Tuning a nanobody against a recombinase catalytic domain

The starting design is a 117-residue nanobody set against helices and a neighboring strand of its target, a resolvase/invertase-type recombinase catalytic domain-containing protein from Eubacteriales. Every structure and binding verdict here is computed, not measured.

Target: MDEQKRLRAWVYARIPGDYDGTMNSYKVCSMQALHDGCDIVGGSIDERGGWLLRPGYRDMMQQIKGGKVDRVYICRMRQISGKERHLYSFFKRLMQHGVQVTAMEYSLRDRVNMFRLARRVERYATRKRRQLPW

Starting nanobody: QVQLQESGGGLVQPGGSLRLSCAASGSIFNILFTGWYRQAPGKQRELVAAIFNDGDTLYADSVKGRFTISRDNAKNTVYLQMNSLKPEDTAVYYCTAYDHKAGRNYWGQGTQVTVSS

Predicted starting complex, target first:
């Protein structure tokens, strides 16, 4: 019990068209990760409005895939995406690598979507563990 | 493309001070923040301090009050003044700069800081 391992945190922020808001999101998430007792091992941002070109998101996913991240900090779920389909893909990737996500704010819509997506992700994990074809 | 060069590491006794420098060159106009990470043997890399392009700073709780990050824009150099050094501060210190247009960090090669009697 004398040895404690701090979680490795990645900070992500994205508010297209709002550079100052993106920077503030990054700062707030960084401060929260430090307050939670995490080690911040890296972070990234994206500035584009679409889903296509997101080097910051890609970098985050590479680090998660490499087993280097335990928790992702974001300010709002819509900084990942406003579309349920993209959020499901995001959560599935994190679950596959045992990575938690923490948001600073959750809207009512976020909470409803998170509940629905969590159930879909749990069904996916159950199918993979049982090696079912669907 | 950004190049970062750290300097100022070395061996120092507990209670001593060191000043690390990180000189940036290349395409530096899109850097959102510059900072210092450290990694001790057998431990994970961790953020130590960061300074944003608007001047705001962040510090890990373990170094607050002892370390100060600052920037000299004329020299494109960021400094980490480390006071009241402890053996627990022993690590390789890495400078990093985040380019928000490229969406990536640039890293220096690291400079060793050793605090021992």
């Amino acid at each position: 019990m004398d040895e404690q391992k701090r979680l490795r945190a990645w900070v992500y922020a994205r508010i297209p068209g709002d550079y100052d808001g993106t920077m503030n999101s990054y700062k707030v998430c960084s401060m929260q990760a430090l307050h939670d007792g995490c080690d911040i091992v890296g972070g990234s941002i994206d500035e584009r409005g679409g889903w296509l070109l997101r080097p910051g998101y890609r970098d985050m996913m590479q680090q998660i895939k490499g087993g280097k991240v335990d928790r992702v900090y974001i300010c709002r779920m819509r900084q990942i995406s406003g579309k349920e389909r993209h959020l499901y893909s995001f959560f599935k990737r994190l679950m596959q690598h045992g990575v938690q996500v923490t948001a600073m704010e959750y809207s009512l819509r976020d909470r409803v979507n998170m509940f629905r997506l969590a159930r879909r992700v749990e069904r996916y994990a159950t199918r993979k563990r049982r090696q079912l074809p669907w | 493309q950004v190049q970062l060069q750290e300097s100022g590491g070395g061996l120092v006794q507990p209670g001593g001070s060191l000043r690390l420098s990180c000189a940036a060159s290349g395409s530096i106009f899109n850097i959102l923040f510059t900072g210092w990470y450290r990694q001790a043997p057998g431990k994970q890399r961790e953020l130590v301090a960061a300074i944003f392009n608007d001047g705001d700073t962040l510090y890990a709780d373990s170094v607050k009050g002892r370390f100060t990050i600052s920037r000299d824009n004329a020299k494109n150099t960021v400094y980490l003044q480390m006071n009241s050094l402890k053996p627990e501060d022993t690590a390789v210190y890495y400078c990093t700069a985040y380019d928000h247009k490229a969406g990536r960090n640039y890293w220096g090669q690291g400079t060793q800081v050793t605090v021992s009697s």

Numbering runs sequentially along each chain, not by an antibody scheme. The binding loops CDR1 and CDR2 meet the target's helical stretch from Tyr19 to Met31, CDR3 reaches target Ser44 to Glu47, and the framework lies along target Asp39 to Gly42. Each round mutates the template, meaning the best nanobody so far.

1. Leu32His changes a CDR1 residue resting on target Tyr19 and Met23, and Leu58Asp a CDR2 residue on target Met31. True or false: this variant is predicted to bind less tightly than the template? Result: True, far less tightly. No reliable bound arrangement emerges. Polar replacements probably suit these greasy contacts poorly, though neither mutation can be blamed alone.

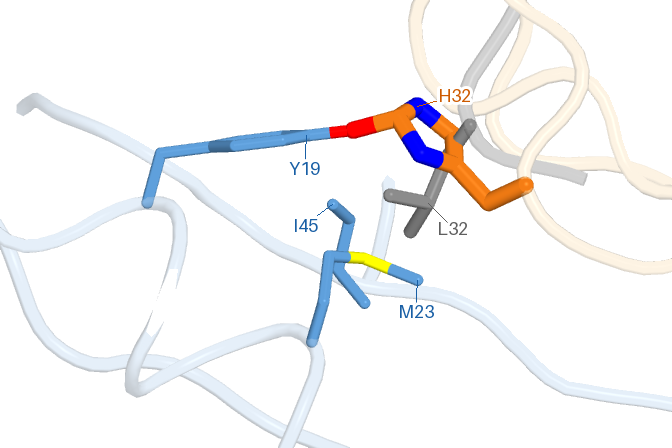
Leu32His beside target Tyr19, Met23 and Ile45, with the old side chain gray, the new one orange and target residues blue. In every panel, a dashed line is a polar contact in that particular model; the text counts only contacts that most of the models share.

2. Asn53 in CDR2 hydrogen-bonds to target Tyr19, and Asn105 in CDR3 grazes target Gly43. Do Asn53Asp and Asn105Asp leave predicted binding intact? Result: No, they impair it severely. The nanobody cannot be placed with confidence. Both mutations preserve shape, so the added negative charge or lost amide donors may be responsible.

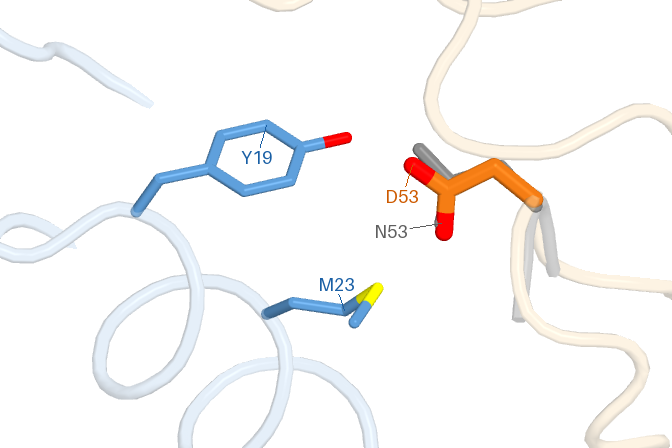
Asn53Asp near target Tyr19 and Met23, with the variant overlaid on the template's pose.

3. Phe29 in CDR1 has no lasting contact with the target. If your budget covers only predicted improvements, does Phe29Ser qualify? Result: It qualifies; predicted binding rises sharply, and this variant becomes the template. Ser29 makes no steady contact either, so contacts do not explain the gain. Removing the ring might let the loop settle differently.

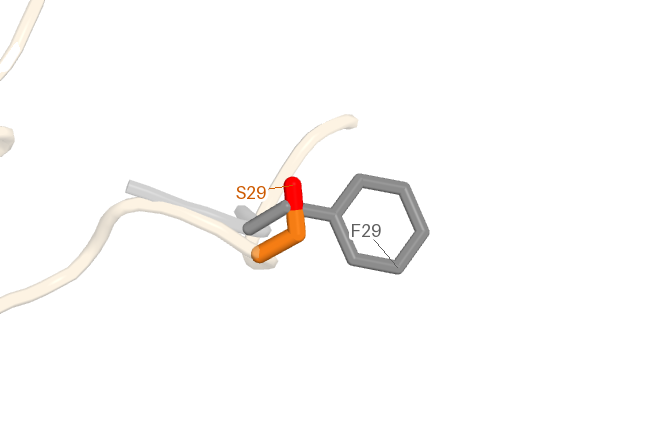
Phe29Ser, with no target residue near enough to draw.

4. Phe33 in CDR1 leans on target Tyr26, while Tyr98 in CDR3 covers target Ser44 and Ile45 and hydrogen-bonds to the latter's backbone. Would dropping the Phe33Leu and Tyr98Phe pair mean missing a better predicted binder? Result: No, drop it; modeled binding declines steeply. Leu33 only brushes Tyr26, and Phe98 keeps its packing but, lacking a hydroxyl, loses the bond. Either loss could matter.

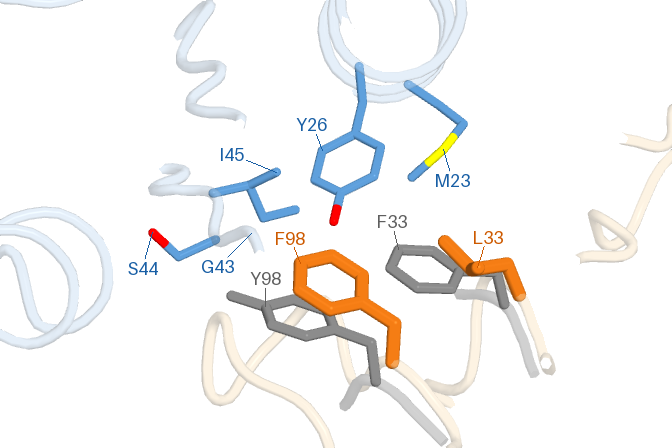
Tyr98Phe and Phe33Leu with target Met23, Tyr26, Gly43, Ser44 and Ile45.

5. Thr34 in CDR1 makes no consistent target contact. True or false: Thr34Ile is expected to loosen binding? Result: True, the predicted loss is large. Ile34 does not engage the target either, so the contacts offer no explanation. A larger, nonpolar side chain may disturb the support beneath neighboring Phe33.

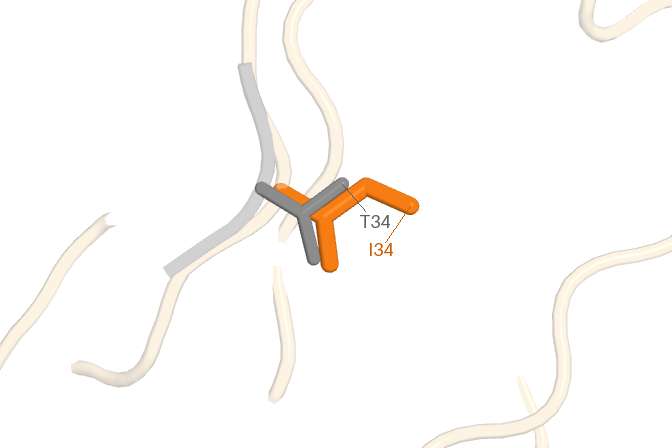
Thr34Ile, with no target residue within drawing range.

6. Leu32 lies against target Tyr19 and Met23. Does Leu32Ile leave modeled binding intact? Result: Yes, essentially untouched, and the template stays. Ile32 keeps those partners and adds target Ile45, while binder Asn105 gains a hydrogen bond to the backbone of target Gly43. Similar size and greasiness probably make the two side chains interchangeable here.

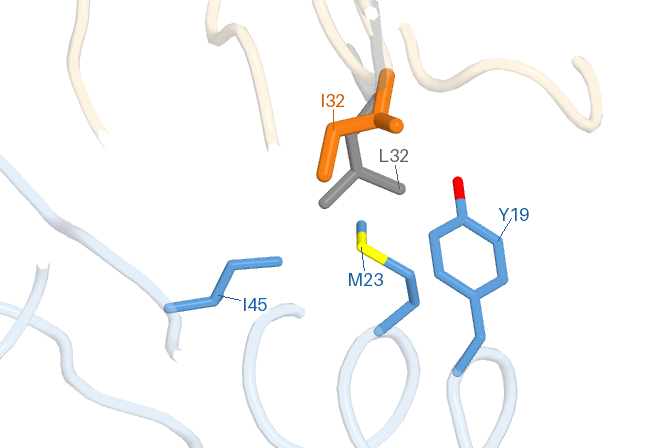
Leu32Ile with target Tyr19, Met23 and Ile45.

7. Phe52 in CDR2 nestles against target Met23, Tyr26 and Lys27. With room only for predicted gains, does Phe52Trp qualify? Result: It doesn't; computed binding falls a long way. Trp52 touches the same residues, and binder Leu58 gains target Leu34, so no lost contact accounts for the fall. The larger ring may fit awkwardly in this template.

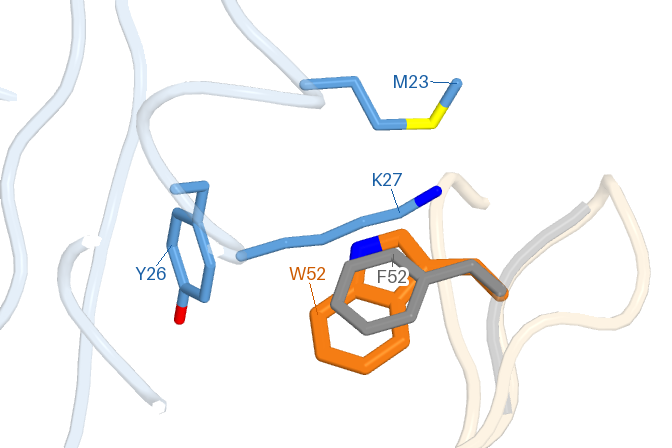
Phe52Trp against target Met23, Tyr26 and Lys27.

8. Leu32 meets target Tyr19 and Met23, and Phe52 meets target Met23, Tyr26 and Lys27. Would discarding Leu32Arg with Phe52Asp cost you a better predicted binder? Result: No, predicted binding is far weaker. There is no trustworthy pose to inspect, but placing charges around the nonpolar Met23 is plausibly expensive, since charged groups resist leaving water.

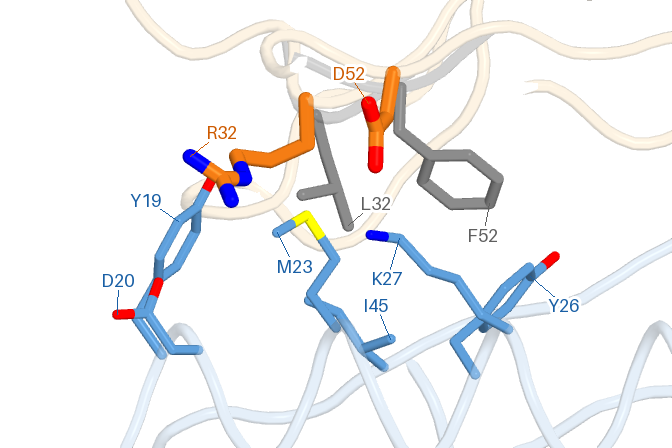
Phe52Asp and Leu32Arg overlaid on the template's pose, near target Tyr19, Asp20, Met23, Tyr26, Lys27 and Ile45.

9. His100 in CDR3 touches target Tyr19, Ile45 and Glu47, hydrogen-bonding to the glutamate. True or false: His100Trp weakens predicted binding? Result: False; it is roughly equal, and the template stays. Trp100 keeps the packing without the bond. Binder Gln44 trades packing on target Arg8 for a hydrogen bond, and also touches target Lys68 and bonds to its backbone. These shifts or the broader ring may compensate.

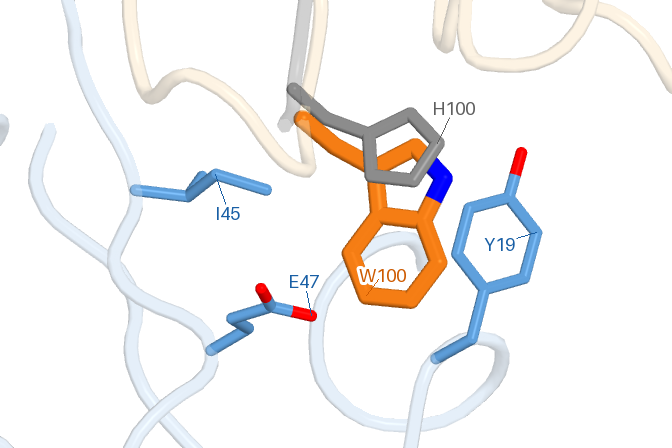
His100Trp with target Tyr19, Ile45 and Glu47.

10. Asp56 in CDR2 lies against target Lys27 in a salt bridge, and Tyr98 covers target Ser44 and Ile45, bonding to the Ile45 backbone. Do Asp56Phe and Tyr98Phe preserve modeled binding? Result: Yes, it is about level, so neither is adopted. Phe56 packs against target Lys27 and Met31, and Phe98 keeps its packing, but the bridge and bond disappear. Binder Leu32 loses target Tyr19, binder His100 loses target Ile45, and binder Gln44 shifts as in round 9. Either new contacts offset the losses, or the hydroxyl is dispensable, which would implicate Phe33Leu in round 4.

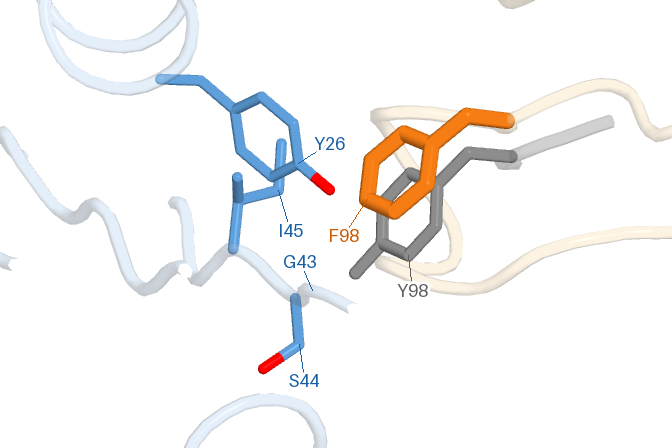
Tyr98Phe with target Tyr26, Gly43, Ser44 and Ile45.

11. Lys101 in CDR3 only skims target Glu47. Does Lys101Arg earn a place in a budget reserved for predicted improvements? Result: It doesn't; computed binding is flat. Arg101 skims Glu47 too, so exchanging positive side chains at this fringe apparently changes little.

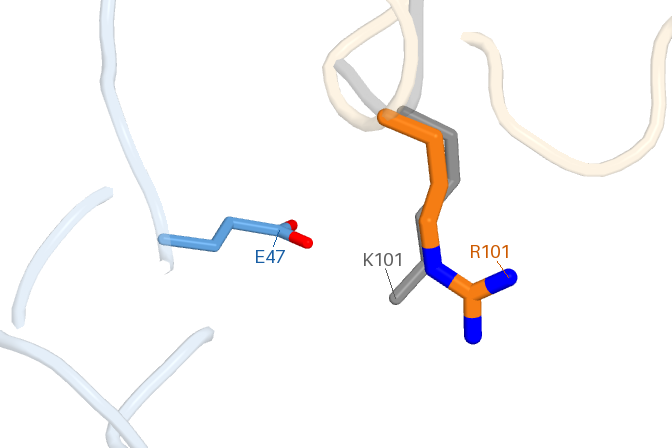
Lys101Arg near target Glu47.

12. Leu32 rests on target Tyr19 and Met23, and Asn105 lightly touches target Gly43. Would skipping Leu32Phe with Asn105Ser mean missing a better predicted binder? Result: Yes, keep it; modeled binding improves, and both mutations join the template. Phe32 retains the old partners and reaches target Tyr26 and Ile45, while Ser105 has no steady contact. The ring plausibly fills this hydrophobic patch better, although its effect is not isolated.

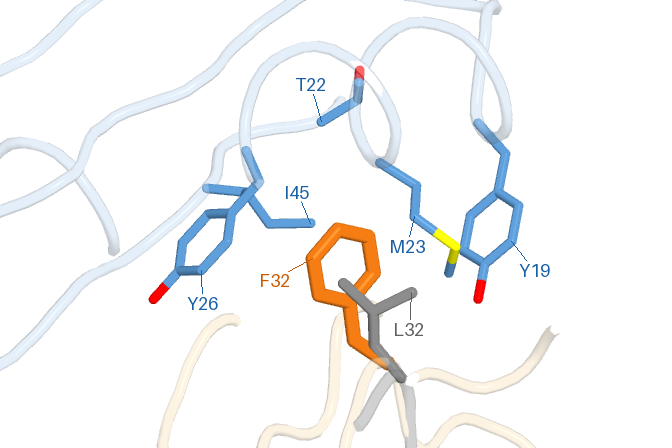
Leu32Phe among target Tyr19, Thr22, Met23, Tyr26 and Ile45.

13. Phe32 spans target Tyr19, Met23, Tyr26 and Ile45, whereas Arg104 in CDR3 has no persistent partner on the target. True or false: Phe32Leu with Arg104Glu lowers predicted affinity? Result: True, and by a wide margin. Leu32 gives up Tyr26 and Ile45, Glu104 makes no steady contact, and binder Asn53 regains a hydrogen bond to Tyr19 that the template lacks. Reduced packing, the charge reversal or both could be responsible.

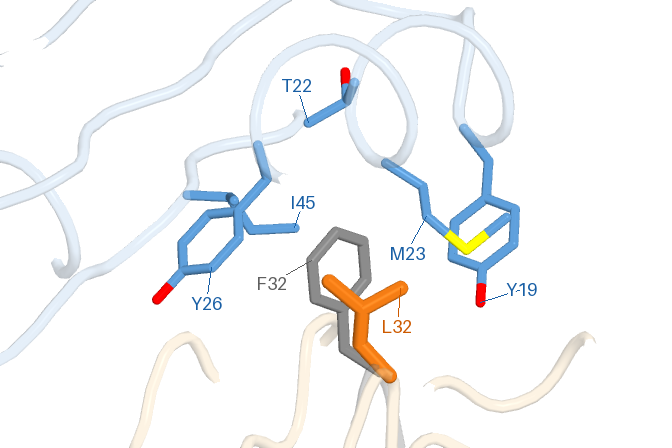
Phe32Leu among target Tyr19, Thr22, Met23, Tyr26 and Ile45.

14. Asp56 pairs with target Lys27, and Leu58 now lies along target Ser30, Met31 and Leu34. Do Asp56His and Leu58Phe leave predicted binding intact? Result: No, they impair it badly. The variant's placement is too uncertain to read contacts from. Losing the negative charge while crowding the helix with a ring is one possible cause.

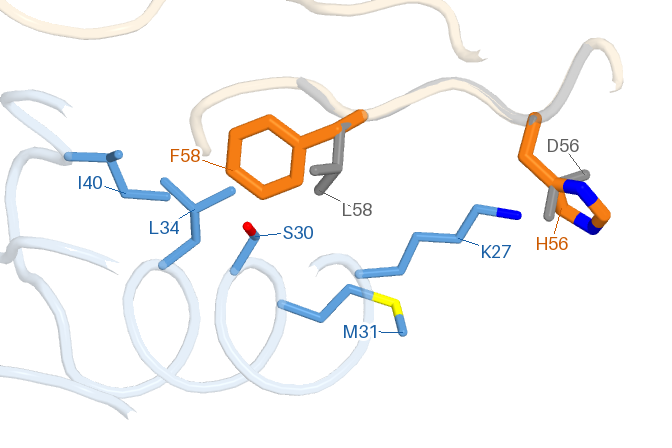
Leu58Phe and Asp56His overlaid on the template's pose, near target Lys27, Ser30, Met31, Leu34 and Ile40.

15. Tyr98 sits over target Ser44 and Ile45, bonded to the Ile45 backbone. If only predicted gains are funded, does Tyr98His qualify? Result: It doesn't; modeled binding goes down. The nanobody docks differently, with His98 touching target Tyr26 and Gly42 and hydrogen-bonding to that tyrosine. The smaller, more polar ring may hold the strand less well than a six-membered one.

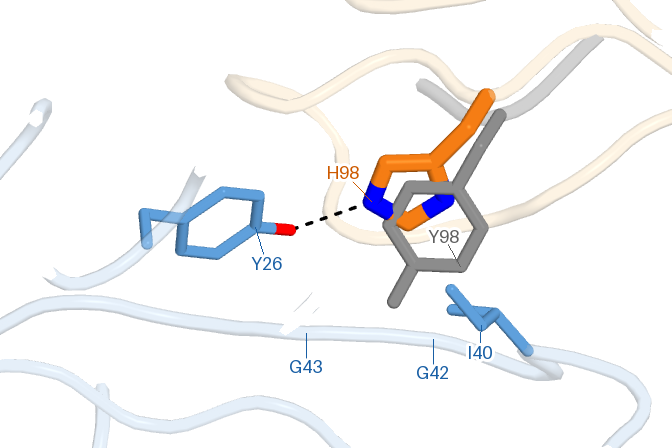
Tyr98His near target Tyr26, Ile40, Gly42 and Gly43, with the template overlaid on the variant's pose.

16. Phe32 contacts target Tyr19, Met23, Tyr26 and Ile45, and Phe52 contacts target Met23, Tyr26 and Lys27. Would dropping Phe32Met with Phe52Trp forfeit a better predicted binder? Result: No, it is expected to bind about the same. Met32 keeps only Tyr19 and Met23, Trp52 retains its predecessor's partners, and binder Asn53 bonds to Tyr19 again. Since Phe52Trp fares so poorly alongside Leu32 and Asn105, its effect seems to depend on context; flexible methionine may accommodate it.

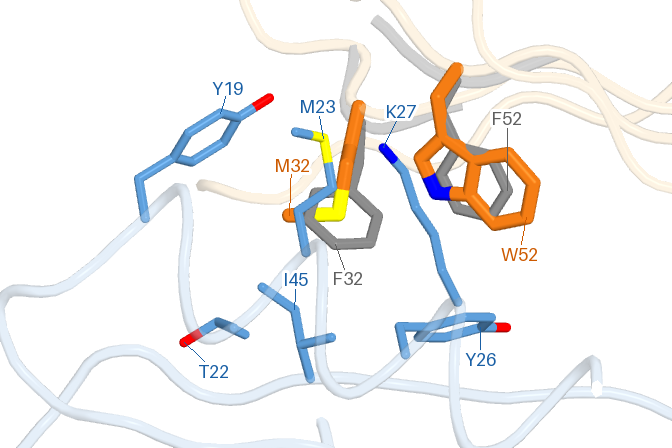
Phe32Met and Phe52Trp with target Tyr19, Thr22, Met23, Tyr26, Lys27 and Ile45.

The best design overall is the round 12 template, carrying Phe29Ser, Leu32Phe and Asn105Ser. Its interface is modeled with confidence, and it is predicted to bind far better than the start.

Final nanobody: QVQLQESGGGLVQPGGSLRLSCAASGSISNIFFTGWYRQAPGKQRELVAAIFNDGDTLYADSVKGRFTISRDNAKNTVYLQMNSLKPEDTAVYYCTAYDHKAGRSYWGQGTQVTVSS

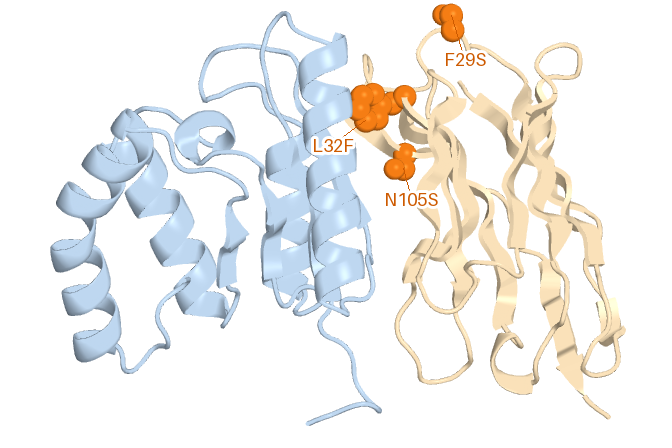
The whole final complex, with the target pale blue, the binder pale orange and side chains that differ from the start as orange spheres.

For this target, the predictions favor hydrophobic cover over its Tyr19, Met23 and Tyr26, supplied in the best design by phenylalanines at binder positions 32, 33 and 52. Further along the helix, binder Asp54 and Asp56 pair with target Lys27, and binder Leu58 covers target Met31 and Leu34, although phenylalanine at 56 is tolerated in one combination.

On the strand side, they favor a six-membered aromatic ring at binder position 98 and histidine or tryptophan at 100. Framework Tyr37, Gln44, Arg45 and Leu47 hold target Asp39 to Gly42, but go untested. Away from direct contact, the models prefer serine to phenylalanine at binder position 29, and threonine to isoleucine at 34.

The predictions argue against histidine at 98 and, judging from paired mutations, against charges at 32, 52 or 58, a smaller side chain at 33, and new acids at 53, 104 or 105. Extra bulk at 52 or 58 is risky, and an added contact alone does not ensure better predicted binding.